Mutating a nanobody against an MmcQ/YjbR family protein

The target is an MmcQ/YjbR family DNA-binding protein from Amycolatopsis, possibly a single domain of it, with the sequence: MAVLDDVRALGTELERSYPVYVRGRLKFRVGQIVYVAFSADETVMEFAFPKEERAALVAGEPEKFRLPAQSDMRFNWVRAVLAALEPAEAREFVVDAWRMVVPQKVSRAYDLAHPGGPG

The binder is a nanobody of 124 residues, which starts as: DVQLVESGGGLVQPGGSLRLSCAASGFTFSDYAMGWFRQAPGKEREFIGAITSKFGRKYYAVSEKGRFTISRDNSKNTLYLQMNSLRPEDTAVYYCAAQLRRRNLNKAEYYDYWGQGTLVTVSS

The modelled site spans helices and loops of the target, where the acidic E53, E61, E89, E92 and D96 lie among the nonpolar F49, P50, L57 and F65. The starting nanobody meets it through CDR2 and CDR3, and also reaches the target's C-terminal stretch, from R99 to G116. Numbering is sequential along each chain and follows no antibody scheme. All structures and binding outcomes here are computational estimates, and none has been measured. Each round mutates the best design so far and is compared with it.

1. The binder mutation R103->W, in CDR3, has a negative predicted effect. The arginine hydrogen-bonds to the backbone of target R99 and V102 and rests against R99 and Q104. The tryptophan variant cannot be placed reliably, perhaps because a rigid ring cannot reproduce the bonds of a long, flexible donor.

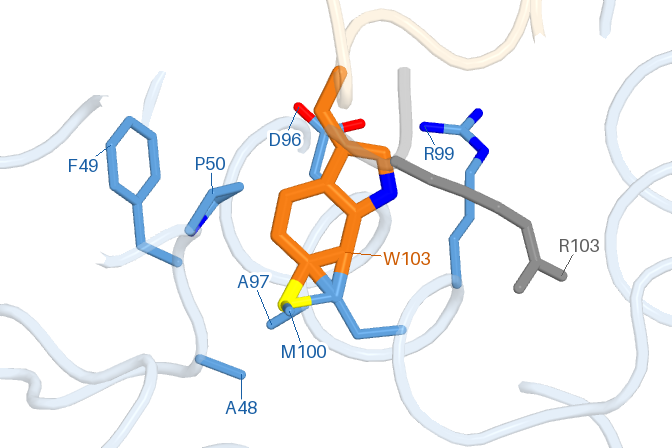
R103->W near target F49, P50, R99 and M100, with the old side chain gray, the new one orange and target residues blue. Dashes in these pictures mark polar contacts in a single prediction; a bond that most other predictions lack is treated as absent in the text.

2. With R103->G, the predicted effect is again negative. Glycine removes the side chain that reaches the target backbone, and the pose is uncertain. Since both a large and a minimal replacement do worse, arginine's hydrogen bonding probably matters more than bulk.

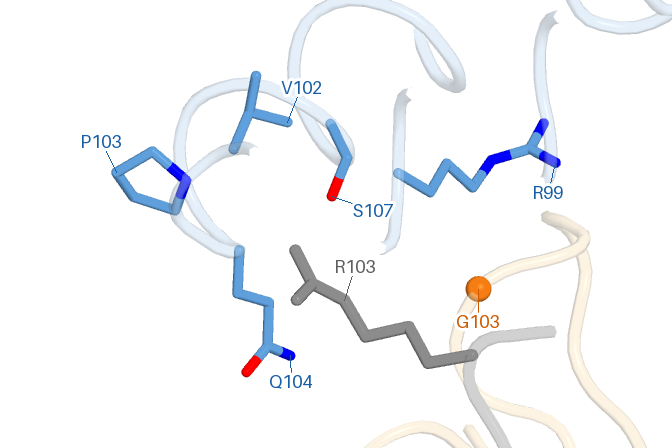
R103->G beside target R99, V102 and Q104.

3. R101->A, also in CDR3, gives a negative predicted effect. Binder R101 lies against target R99 and D111 and hydrogen-bonds to the backbone of H114 and P115. Alanine removes a positive charge close to target R99 but yields no dependable pose, suggesting that in the starting design the lost contacts outweigh that relief.

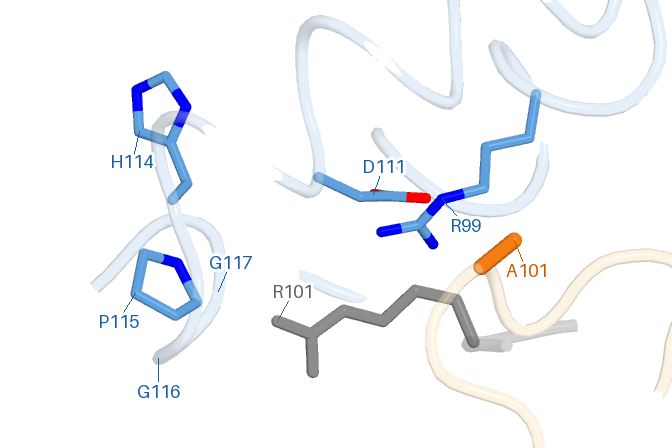
R101->A with target R99, D111, H114 and P115.

4. For the CDR3 pair L100->Y/N106->D, the predicted effect is strongly negative. Binder L100 only grazes target R108 and D111, as binder N106 does target E52 and E53. The variant has no reliable placement. Aspartate may be repelled by the glutamates, or tyrosine may crowd the loop, but the two cannot be separated.

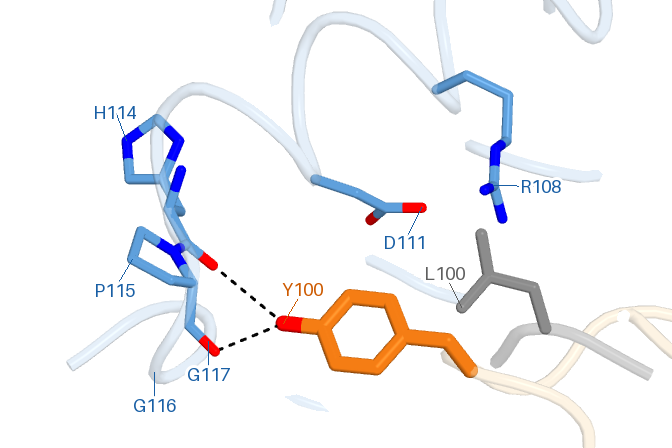
L100->Y near target R108, D111 and H114.

5. The predicted effect of R101->Q is negative. Glutamine can still donate hydrogen bonds, but it is shorter than arginine and uncharged, and the pose is unresolved. Polarity alone apparently cannot replace the starting contacts with target D111, H114 and P115.

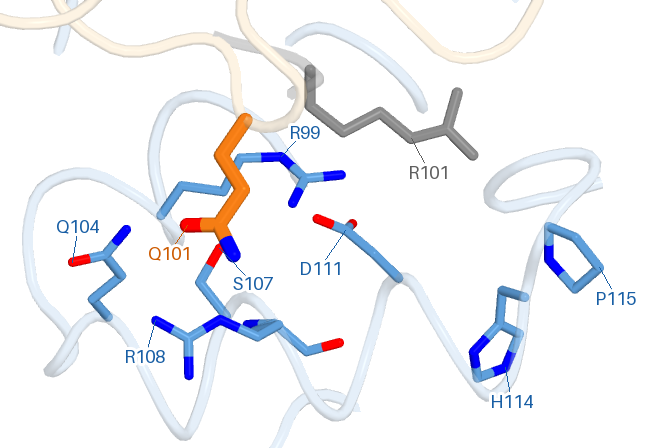
R101->Q among target R99, R108, D111 and H114.

6. R102->T, in CDR3, has a strongly negative predicted effect. The arginine forms a salt bridge with target E53 and lies against F49 and D96, whereas the threonine variant cannot be confidently positioned. A short, neutral side chain probably lacks both the reach and the charge for this acidic patch.

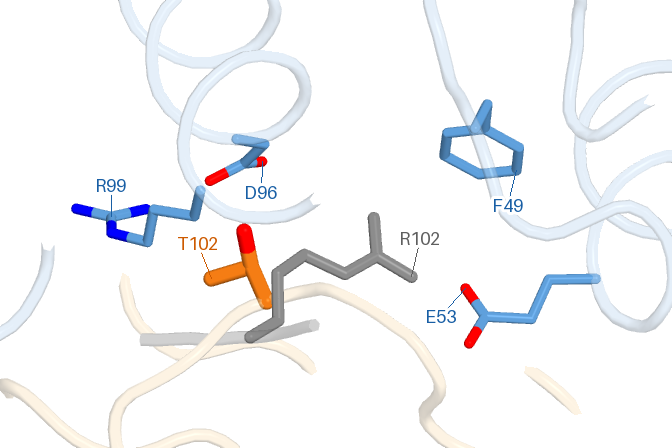
R102->T, overlaid on the earlier pose, with target F49, E53 and D96.

7. Combining L100->G/R103->G makes the predicted effect strongly negative. The arginine's bonds to target R99 and V102 and the leucine's marginal contacts give way to an uncertain pose. The loss exceeds that of R103->G alone, so glycine at binder position 100 seems to add harm, possibly by loosening CDR3.

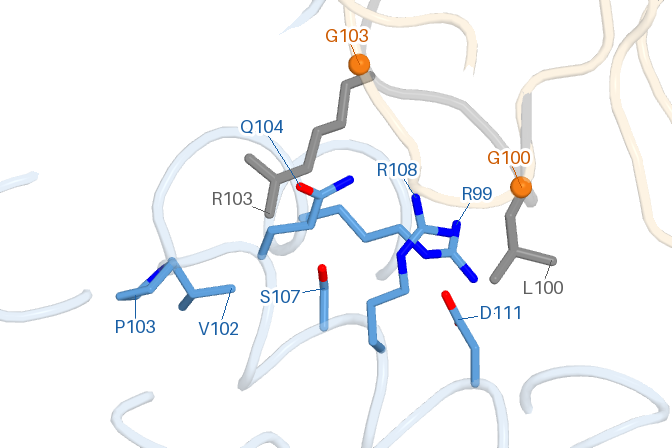
L100->G/R103->G, overlaid on the earlier pose, with target R99, V102, R108 and D111.

8. In CDR2, F55->Y produces a strongly negative predicted effect. The phenyl ring sits against target A88, E89 and E92, and adding only a hydroxyl leaves no trustworthy pose. There may be too little room for that group, or no suitably placed partner to repay its loss of water.

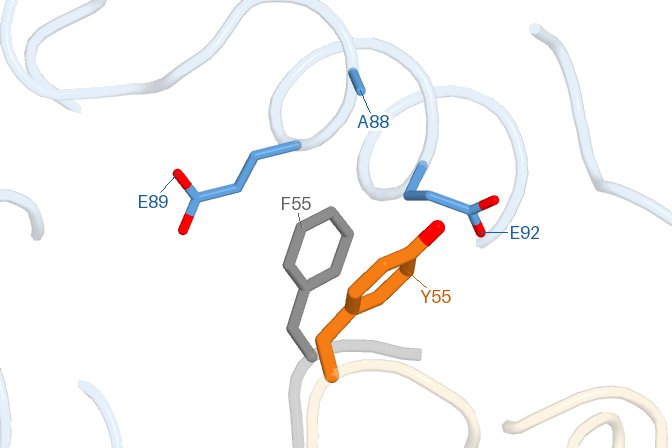
F55->Y, overlaid on the earlier pose, against target A88, E89 and E92.

9. The charge reversal R101->E is negative in its predicted effect. Glutamate could attract target R99, but it could also repel D111 and cannot donate arginine's hydrogen bonds to the target backbone. With the pose in doubt, this balance remains an inference.

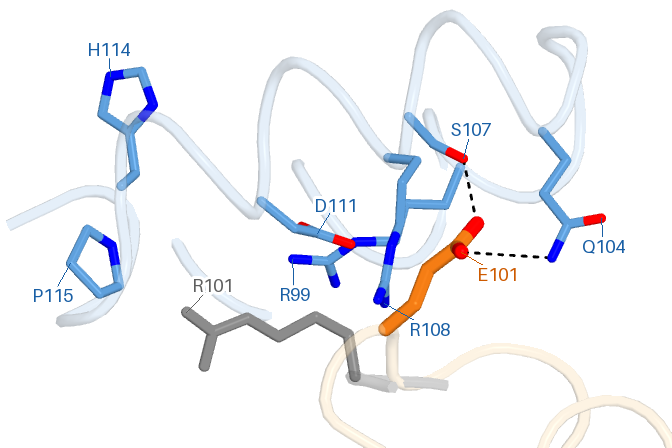
R101->E near target R99, D111, H114 and P115.

10. For R57->L/L100->I, spanning CDR2 and CDR3, the predicted effect is strongly negative. Binder R57 forms salt bridges with target E61 and E89 and leans on F65 and F93, although it lies near the like-charged K64. Binder L100 has only glancing contacts. The variant lacks a reliable pose, and either mutation, or both, could be responsible.

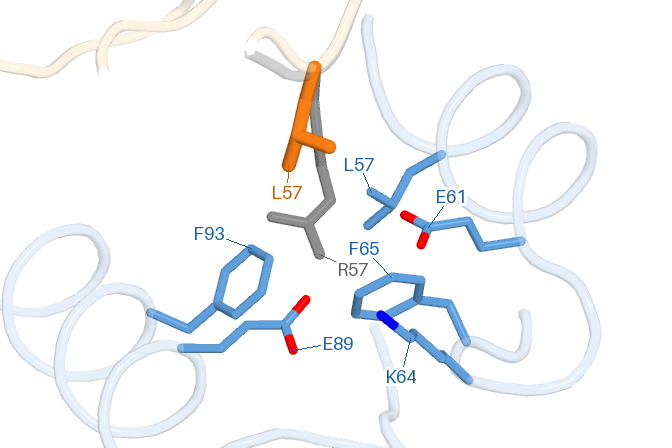
R57->L, overlaid on the earlier pose, among target E61, K64, F65 and E89.

11. R103->Y/L105->H, both in CDR3, has a negative predicted effect. Binder L105 rests on target E53 and hydrogen-bonds to it through its own backbone. No new contacts can be assigned with confidence. Losing binder R103 could suffice to explain the result, so histidine's share is unknown.

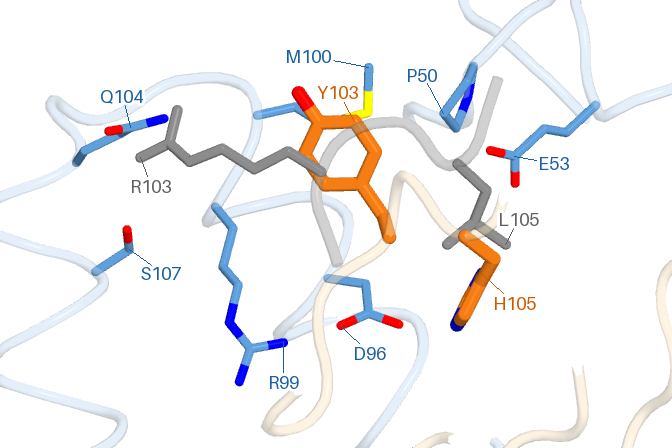
R103->Y/L105->H with target P50, E53, R99 and Q104.

12. For K58->R/N106->V, in CDR2 and CDR3, the predicted effect is positive, and both mutations are carried forward. Valine settles against target E52, which asparagine only brushes, while neither residue at binder position 58 has a steady contact. Elsewhere, binder D31 gains a hydrogen bond to the backbone of target G116, binder R101 loses its bonds to target H114 and P115, and binder R102 leaves target F49. Packing against the glutamate's carbon chain may help, though neither mutation is tested alone.

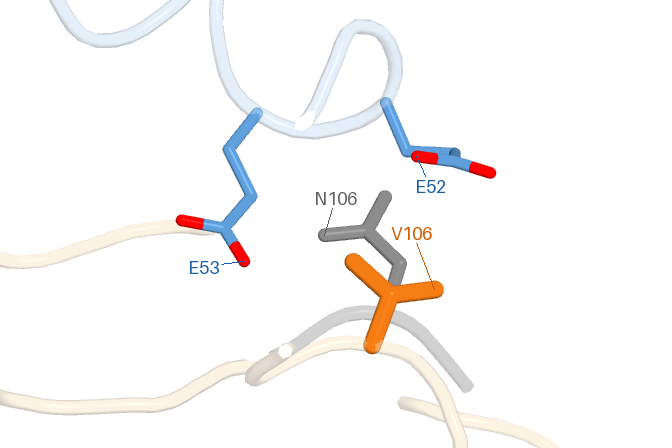
N106->V beside target E52 and E53.

13. N104->F, in CDR3, has a positive predicted effect and joins the best design so far. Asparagine at this stage only skims target P50, E52 and E53, whereas phenylalanine packs against P50 and M100. Binder L100 also comes to rest on target R108. The gain plausibly comes from covering nonpolar surface with an aromatic ring.

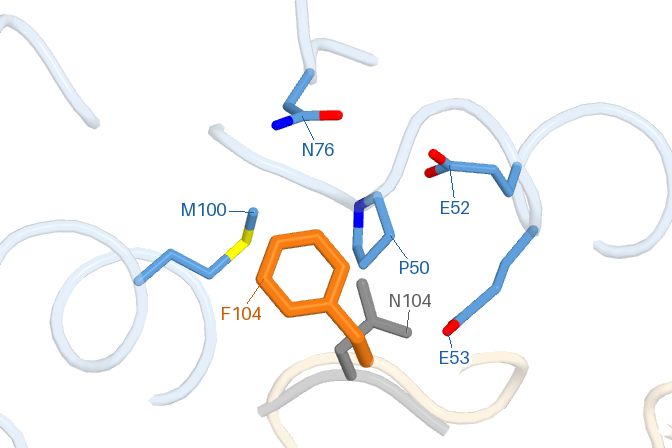
N104->F near target P50, E53 and M100.

14. The predicted effect of D31->N/R101->T, in CDR1 and CDR3, is strongly negative. At binder position 31, the hydrogen bond moves from the backbone of target G116 to that of P115, against which asparagine also packs. Threonine keeps contact with target R99 and hydrogen-bonds to D111, but no longer reaches G116. These modest changes do not explain so large a loss.

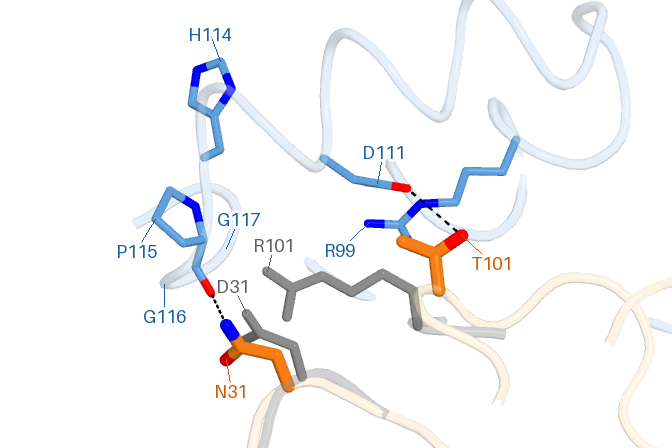
D31->N/R101->T with target R99, D111, P115 and G116.

15. With R58->T/R101->A, the predicted effect is about neutral, and neither mutation is kept. Binder position 58 still has no steady partner. Alanine retains contact with target R99 without the like charge but gives up D111 and G116, while binder K54 gains contact with target G116. Compared with round 3, binder R101 may matter less because its backbone-directed bonds are already gone, although the accompanying mutation could mask a cost.

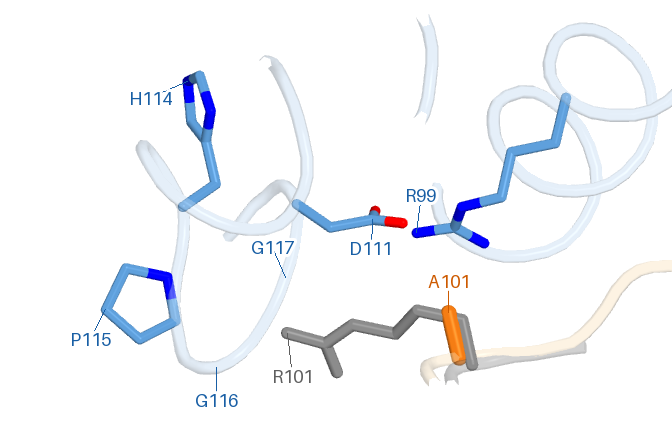
R101->A beside target R99, D111 and G116.

16. Y59->R/L105->P, in CDR2 and CDR3, has a strongly negative predicted effect. The tyrosine lies against target F49 and E53, and the leucine's backbone bonds to that same glutamate. The variant cannot be placed with confidence. Arginine removes an aromatic surface and proline removes a backbone NH, so either could be at fault.

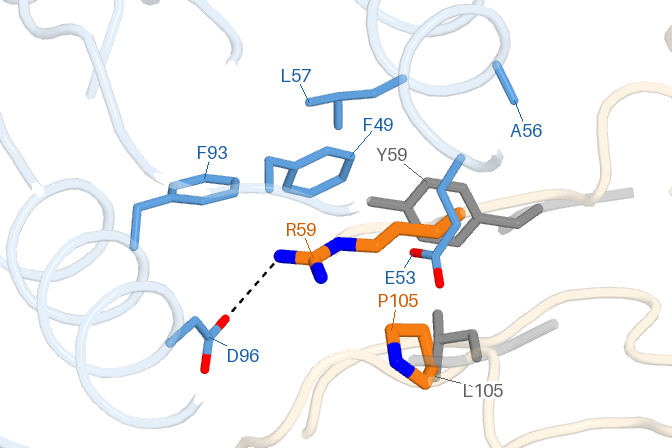
Y59->R/L105->P, overlaid on the earlier pose, with target F49, E53 and L57.

17. For L105->H alone, the predicted effect is strongly negative. Leucine's packing and backbone bond with target E53 give way to an unresolved pose. Histidine keeps the backbone NH, so the cause probably lies in the shape or polarity of its side chain.

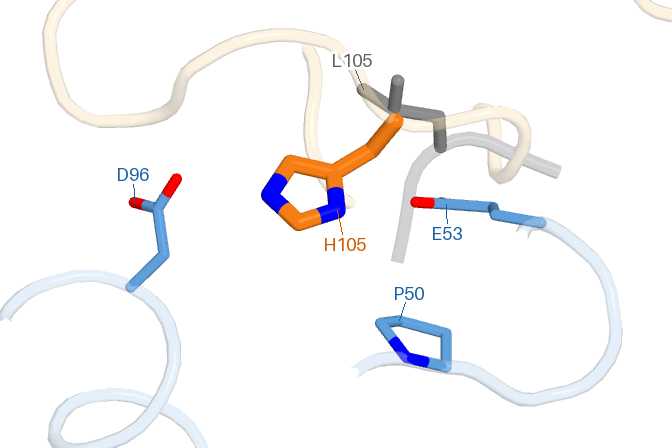
L105->H near target P50, E53 and D96.

18. R57->T, in CDR2, has a strongly positive predicted effect and is kept. Threonine gives up the salt bridges to target E61 and E89, only lightly touching L57, E61, F65 and E89, and the pose shifts. Binder R58 now meets target G60 and bonds through its backbone to target E61. Binder K54 takes over from D31 in bonding to the backbone of target G116 but stops packing against target E92, and binder Y59 leaves target E53. A small, neutral side chain may ease repulsion from target K64 and let CDR2 settle differently. The leucine of round 10 also removes the charge, but it is larger, nonpolar and set among different residues.

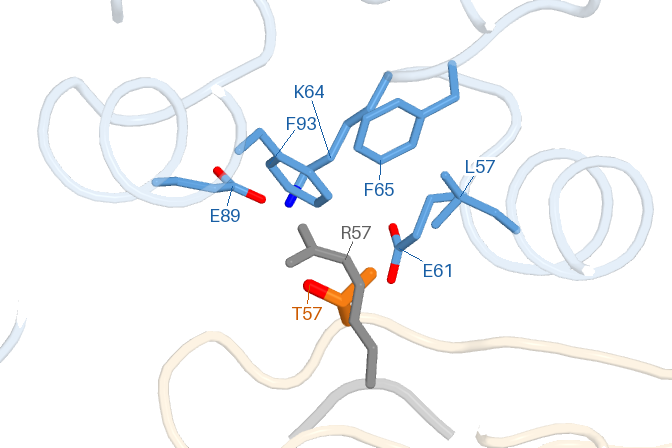
R57->T among target L57, E61, K64, F65 and E89.

The best design overall carries R57->T/K58->R/N104->F/N106->V, has a confidently modelled interface and is predicted to bind far better than the start. Its sequence is: DVQLVESGGGLVQPGGSLRLSCAASGFTFSDYAMGWFRQAPGKEREFIGAITSKFGTRYYAVSEKGRFTISRDNSKNTLYLQMNSLRPEDTAVYYCAAQLRRRFLVKAEYYDYWGQGTLVTVSS

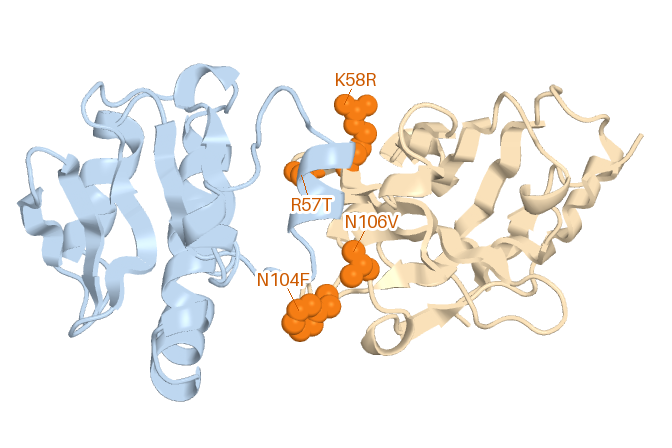
The final complex, with the target pale blue, the binder pale orange and the side chains that differ from the start as orange spheres.

The predictions favor a binder that combines selected charge pairs with close packing. In CDR2, K54 and R58 form salt bridges with target E92 and E61, respectively. Binder F55 lies on target A88, E89 and E92, and binder Y59 covers target F49, A56 and L57. At binder position 57, a small threonine is preferred despite arginine's richer contacts. The binder's framework extends this surface, with Y60, V62 and K65 meeting the target helix from A55 to G60, including a backbone-to-backbone bond between binder Y60 and target A56.

In CDR3, the predictions favor a long, positive R102, which ends up paired with target D96, and an aromatic F104 over target P50 and E53. Aliphatic L105 and V106 follow, both bonding through their backbones to target E53. Binder R103 is best retained, although it has no clear contact in the final model, while the value of binder R101 seems to depend on context. The single changes most clearly disfavored in the binder are an added hydroxyl at position 55, a short, neutral threonine at 102 and a histidine at 105.